Binder edits against a bacterial nucleotidyl transferase domain

A tryptophan on a target helix is the landmark of this site, which continues along that helix and across a loop to a strand. The target is a bacterial polymerase nucleotidyl transferase domain-containing protein, and the binder a 66-residue minibinder. All structures and binding changes here were computed, not measured.

Target sequence: MFMPDTLTILRELKQLLQTHFHDDIQDVVLFGSQAAGSARKDSDYDVLIILNKDNYDWKYREHICHLIYELEIEYDILIDMHIISTYELAHTLRGAQPIFINAIRQGIYA

Starting binder: SREMEQLARDMDAFALVVAGDDAEYLAHLRERLDALRESAAAGMPAEQVEREFRRIRFQFRQLVQQ

Computed backbone of the complex, before any changes:
Amino acid sequence: MFMPDTLTILRELKQLLQTHFHDDIQDVVLFGSQAAGSARKDSDYDVLIILNKDNYDWKYREHICHLIYELEIEYDILIDMHIISTYELAHTLRGAQPIFINAIRQGIYA
Amino acid sequence: SREMEQLARDMDAFALVVAGDDAEYLAHLRERLDALRESAAAGMPAEQVEREFRRIRFQFRQLVQQ
Repeated sequence: MFMPDTLTILRELKQLLQTHFHDDIQDVVLFGSQAAGSARKDSDYDVLIILNKDNYDWKYREHICHLIYELEIEYDILIDMHIISTYELAHTLRGAQPIFINAIRQGIYA
Repeated sequence: SREMEQLARDMDAFALVVAGDDAEYLAHLRERLDALRESAAAGMPAEQVEREFRRIRFQFRQLVQQ
């Protein structure tokens, strides 16, 4: 099985999401051990999807999950998906959580 | 399995304190878990069961933490 490098997978994910959701997809950010280069072979890929939207519902979230699942199967990897909107980052307590702040500051952008 | 039963109990408990879009999402995840349990009893391959269970559990944990 051919396995592309991590940045190639991340860029492929962003392209896949933008094909379906267009300008709603602002950023796709890899963080955690895969981004830090400390990952073991079977480590999950921690991925933050930043949405350029004011609001979204669970059905929108589930559409993104389905596309990510396709890549997980294709490359036999595990992606821990995290979604946050620019509105949530700017206006809500959820946006202030360390997981999002650290991913944005230290992550690898597609 | 015991892990699926525990997750079901945790979801049912959380259902008492959520509303709106989050309650709809939780109901969806609960239905997914029930369907997975039925599929597992009907012979779904163990690797596939574990991958789907992990996904449902991850989504539930995210819902709780938001």

At the start, the binder's second helix lay against that tryptophan, Trp58, while its third reached from target Tyr69 to His82. Each trial edited the best design so far, called the template.

The first trial combined E24I and R54H. Binder Glu24 had packed and hydrogen-bonded against target Trp58, and binder Arg54 had formed a salt bridge with target Asp44. The model suggested far lower affinity. It found no reliable placement for the binder, perhaps because both polar links were removed, though neither edit was tested alone.

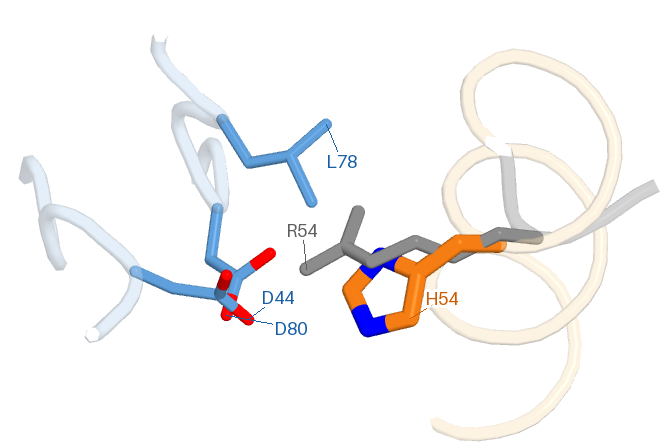
R54H beside target Asp44, Leu78 and Asp80, with the old side chain gray, the new one orange and target residues blue. These views use one predicted model apiece and draw its polar contacts as dashes; the text counts only contacts that most of the models share.

The second trial, R51Y, replaced an arginine that lay against target Tyr69, Ile73 and Leu78 and paired with Asp76. For this binder, the edit helped predicted binding. The tyrosine packed on target Glu72 and Leu78 and hydrogen-bonded to Glu72. A ring with a polar tip probably suited this partly greasy patch better than a flexible charge. This design became the template.

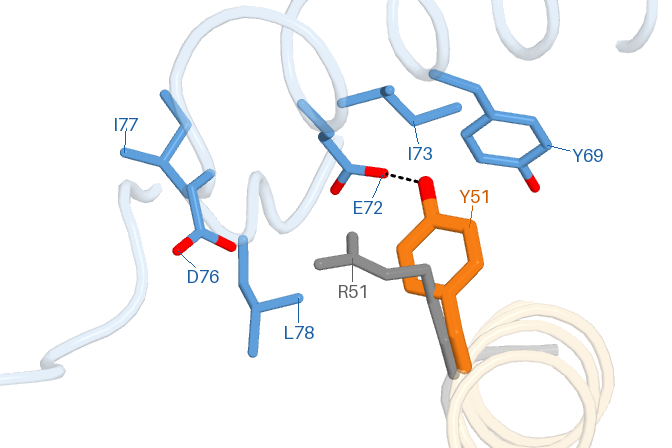
R51Y with target Tyr69, Glu72, Ile73, Asp76, Ile77 and Leu78.

The third trial paired Y25W with Q62N. Binder Tyr25 had covered target Trp58, Arg61 and Glu62, hydrogen-bonding to the last, while binder Gln62 bonded to target His82 and the Met81 backbone. The pair was expected to strengthen the complex greatly. The tryptophan covered the same residues without the hydrogen bond, and the asparagine kept Met81 while exchanging His82 for Asp80. Binder Tyr51 also moved from target Glu72 to Ile73 and the Ile77 backbone. A broader ring, a shorter amide or both may have improved the fit. Both edits were carried forward.

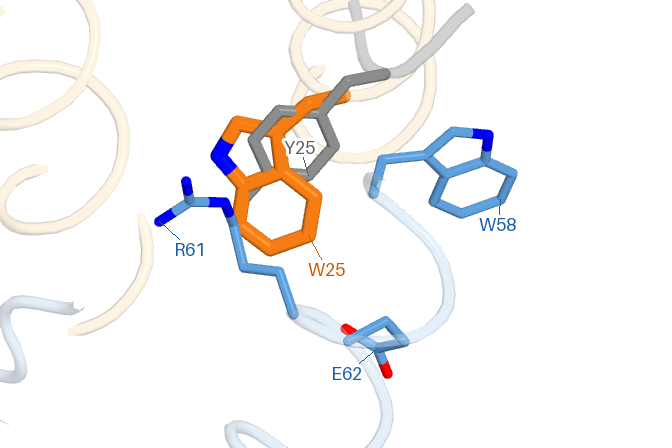
Y25W with target Trp58, Arg61 and Glu62.

The fourth trial made R55I and Q59F. Binder Arg55 had packed on target Tyr69, paired with Glu72 and bonded to the Cys65 backbone; binder Gln59 only grazed Cys65. The model put affinity lower than the template's. The pose shifted, with isoleucine touching only target Tyr69 and phenylalanine lying on Glu62, Cys65 and His66. The added hydrophobic contact apparently did not repay the lost arginine bonds and the loosened hold of binder Tyr51.

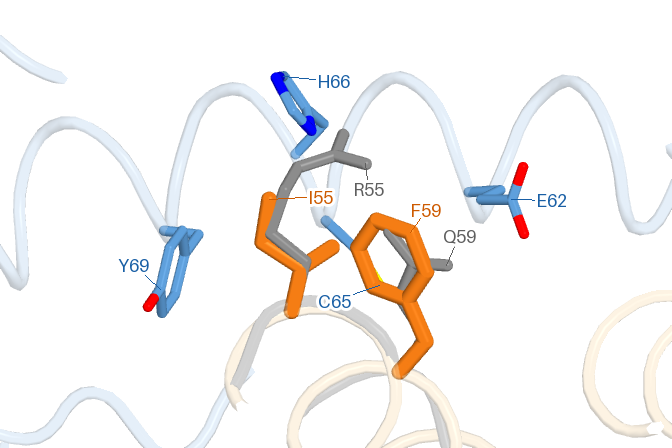
R55I and Q59F near target Glu62, Cys65, His66 and Tyr69, with the old binder laid onto the new pose.

The fifth trial joined E52V and F58H. Binder Glu52 had packed and hydrogen-bonded against target Tyr69, and binder Phe58 rested on target Asp44, Leu78 and Asp80. Together the edits severely hindered predicted binding. No dependable pose emerged. Valine cannot make that hydrogen bond and histidine is a more polar cover for leucine, so either could have contributed.

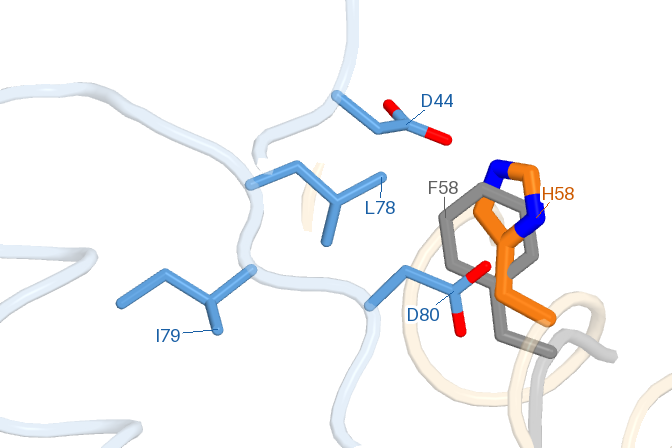
F58H with target Asp44, Leu78, Ile79 and Asp80.

The sixth trial, E52K, reversed the charge of the same glutamate against target Tyr69. It was expected to weaken the complex. Lysine kept a hydrogen bond to the tyrosine but lost the packing, hinting that the bond alone was not enough.

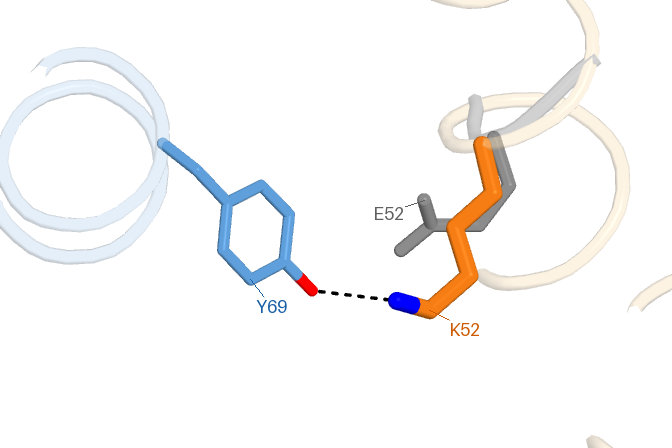
E52K beside target Tyr69.

The seventh trial, W25E, replaced the ring covering target Trp58, Arg61 and Glu62. The model suggested a steep fall in affinity. It could not place the binder with confidence. Glutamate probably offered too little nonpolar surface and brought a negative charge close to target Glu62.

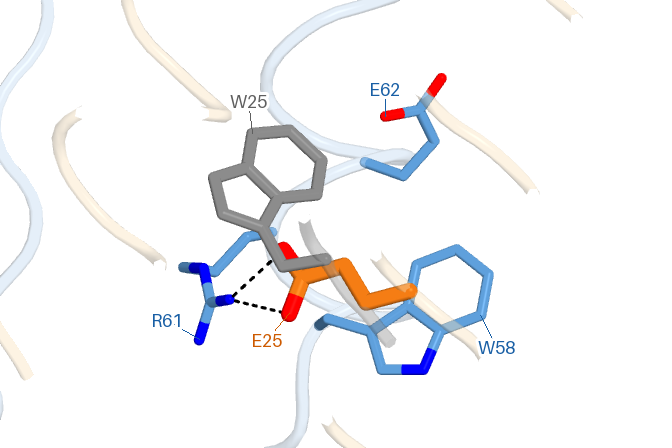
W25E with target Trp58, Arg61 and Glu62.

The eighth trial combined R32K and F58L. Binder Arg32 had only brushed target Cys65, while binder Phe58 lay on target Asp44, Leu78 and Asp80. For this binder, the pair improved predicted binding. Lysine formed a salt bridge with target Glu62, and leucine kept Leu78 and Asp80 while leaving Asp44. The gain could have come from the charge pair, the more compact hydrophobe or both. Both entered the template.

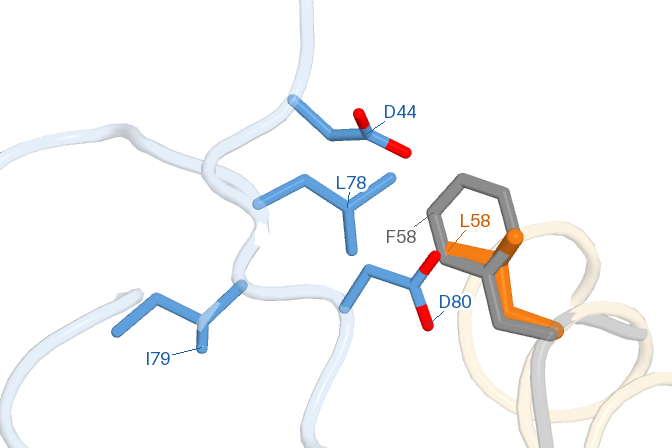
F58L with target Asp44, Leu78, Ile79 and Asp80.

The ninth trial, E52Y, returned to the glutamate packed and bonded against target Tyr69. A weaker complex was expected. The new tyrosine kept both interactions, but neighboring binder Tyr51 lost target Leu78 and the Ile77 backbone. The bulkier residue may have disturbed its neighbor's seating.

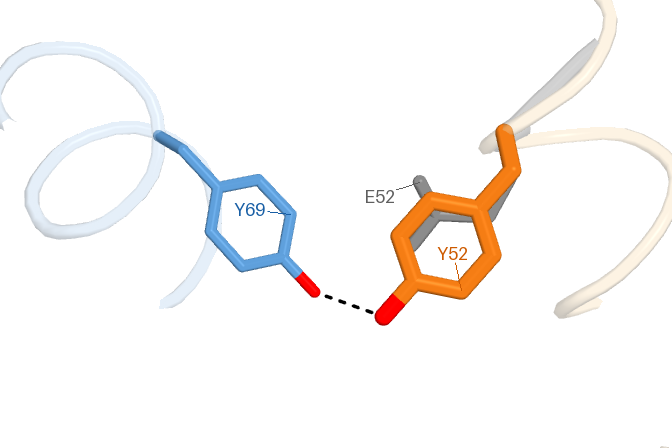
E52Y beside target Tyr69.

The tenth trial made Y51A and R55Q. Binder Tyr51 had packed on target Ile73 and Leu78 and bonded to Glu72 and the Ile77 backbone. Binder Arg55 spanned target Cys65, Tyr69, Glu72 and Leu78. Modelled affinity ended far below the template's. Alanine made no lasting contact, while glutamine touched target Leu78 and hydrogen-bonded to Glu72 and the Ile79 backbone. Losing the ring and the salt bridge together probably stripped this patch of its main anchors.

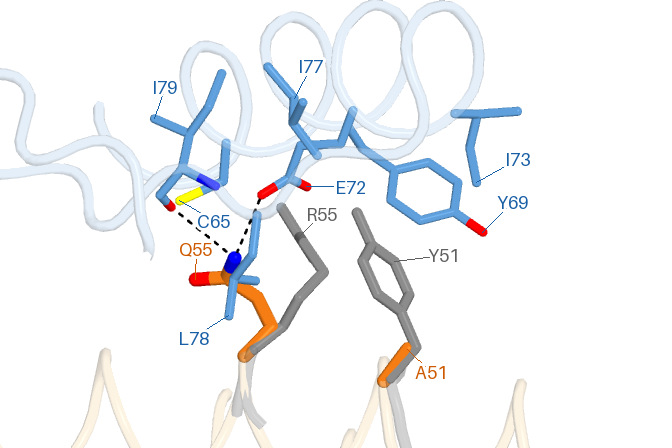
Y51A and R55Q with target Cys65, Tyr69, Glu72, Ile73, Ile77, Leu78 and Ile79.

The eleventh trial paired L58R with Q65E. Binder Leu58 had rested on target Leu78 and Asp80, and binder Gln65 had skimmed target Gln97. These edits greatly hindered predicted binding. Arginine gained a salt bridge to target Asp80 but left Leu78, and the glutamate found no stable partner. Nonpolar cover for Leu78 may have mattered more than the charge pair, although the two edits were not separated.

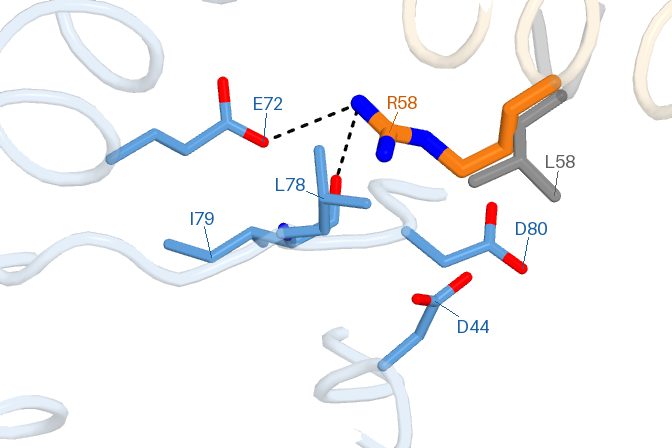
L58R with target Asp44, Glu72, Leu78, Ile79 and Asp80.

The twelfth trial joined H28G and R55Y. Binder His28 had packed on target Trp58 and Glu62 and hydrogen-bonded to the latter, while binder Arg55 lay across target Tyr69 and paired with Glu72. The complex was expected to be much weaker. The pose moved, glycine lost contact, and tyrosine settled on target Cys65, His66 and Tyr69, bonding to the Glu62 backbone. Binder Glu24 and Tyr51 also lost packing. Glycine's poor helix propensity and the missing Glu72 salt bridge were both plausible causes.

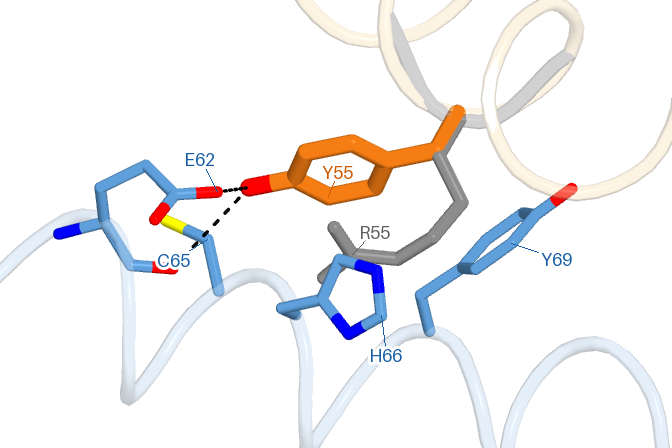
R55Y near target Glu62, Cys65, His66 and Tyr69, with the old binder laid onto the new pose.

The thirteenth trial made D21Y and H28Y. Binder Asp21 had packed on target Asp57 and Trp58 and bonded to the Trp58 backbone; binder His28 sat against target Trp58 and Glu62. The model suggested much lower affinity. Binder Tyr28 kept the histidine's contacts, while Tyr21 added target Tyr56 and Arg61 but gave up the backbone bond. Binder Lys32 lost its salt bridge. The new contacts may have been a poor exchange for those polar links.

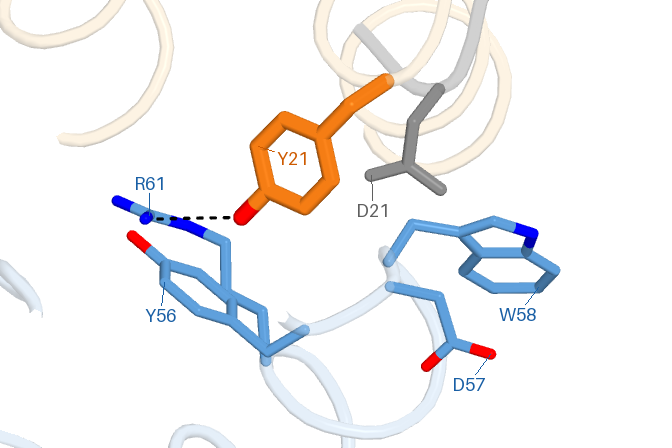
D21Y with target Tyr56, Asp57, Trp58 and Arg61.

The fourteenth trial, D21S, changed only that aspartate against target Asp57 and Trp58. For this binder, it sharply hindered predicted binding. Serine kept the backbone bond but lost the packing. Since tyrosine had done the reverse, the position may need both, or may need the negative charge itself.

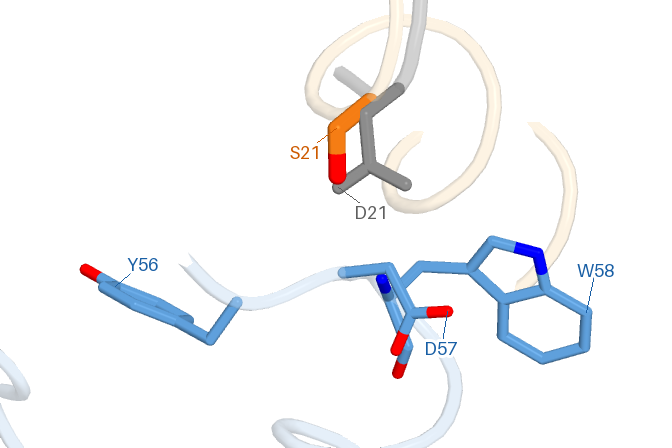
D21S with target Tyr56, Asp57 and Trp58.

The fifteenth trial combined E24Q and H28Y. Binder Glu24 had hydrogen-bonded to target Trp58 and binder His28 to target Glu62, both packing on Trp58. The complex was expected to remain about as strong, and the template stayed. Glutamine kept only the packing, tyrosine reproduced the histidine's contacts, and binder Lys32 again lost its salt bridge. This tolerance pointed to D21Y as the likelier cause of the thirteenth trial's loss.

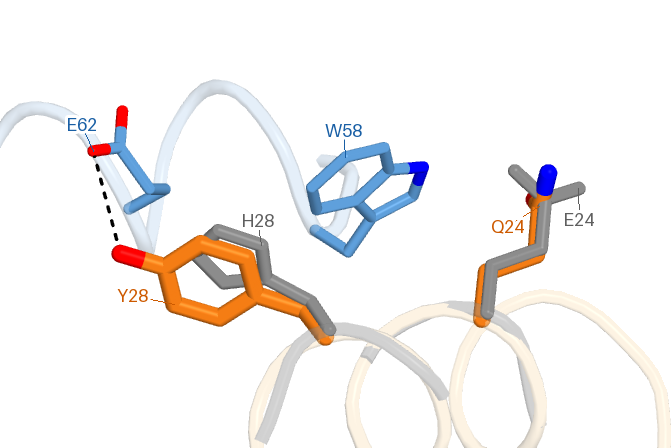
E24Q and H28Y with target Trp58 and Glu62.

The sixteenth trial, Q66T, altered the binder's terminal residue, which had rested on target Arg94. The model left affinity roughly where it was. Threonine hydrogen-bonded to target Arg94, reached Gln97 through its backbone and packed on Phe100. Contacts at a mobile chain end may be worth little, and the edit was not kept.

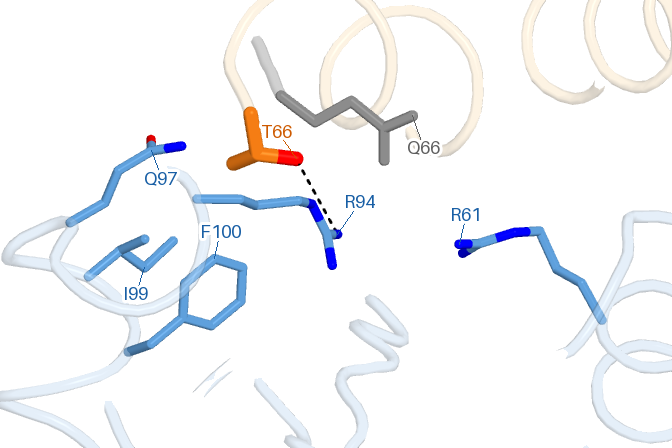
Q66T with target Arg61, Arg94, Gln97, Ile99 and Phe100.

The best design came from the eighth trial and carried Y25W, R32K, R51Y, F58L and Q62N. Its interface was modelled with confidence, and its predicted binding was far better than the start's.

Final binder: SREMEQLARDMDAFALVVAGDDAEWLAHLREKLDALRESAAAGMPAEQVEYEFRRIRLQFRNLVQQ

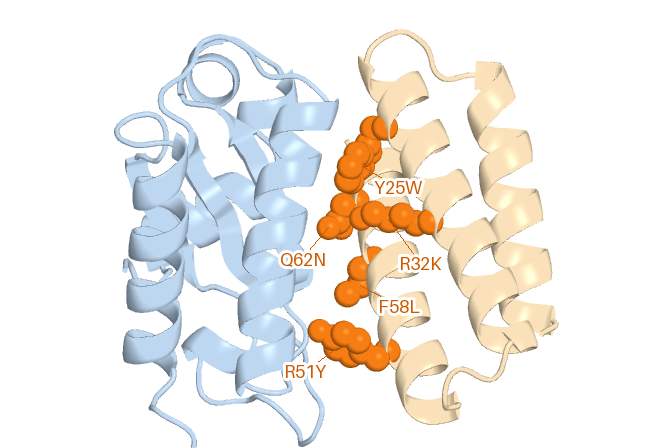
The final complex, with the target pale blue, the binder pale orange and side chains that differ from the start as orange spheres.

Around target Trp58 and Glu62, the predictions favored aspartate at binder position 21, a large aromatic at 25 and a hydrogen-bonding ring at 28, with Glu24 and Lys32 making seemingly more dispensable polar links. From target Tyr69 to Leu78, they favored tyrosine at binder position 51, glutamate at 52 and arginine at 55, the last replaced only in paired edits. Toward target Asp80 and Met81, they favored a hydrophobe such as leucine at binder position 58 and a short amide at 62, though both arrived with partner edits.

The changes to avoid, by these predictions, were an acid at binder position 25, replacing Asp21 or Glu52, and probably a polar residue at 58 or stripping the side chains from 28 and 51. Extra contacts alone did not bring better predicted binding, particularly when they came at the cost of those already holding the two helices in place.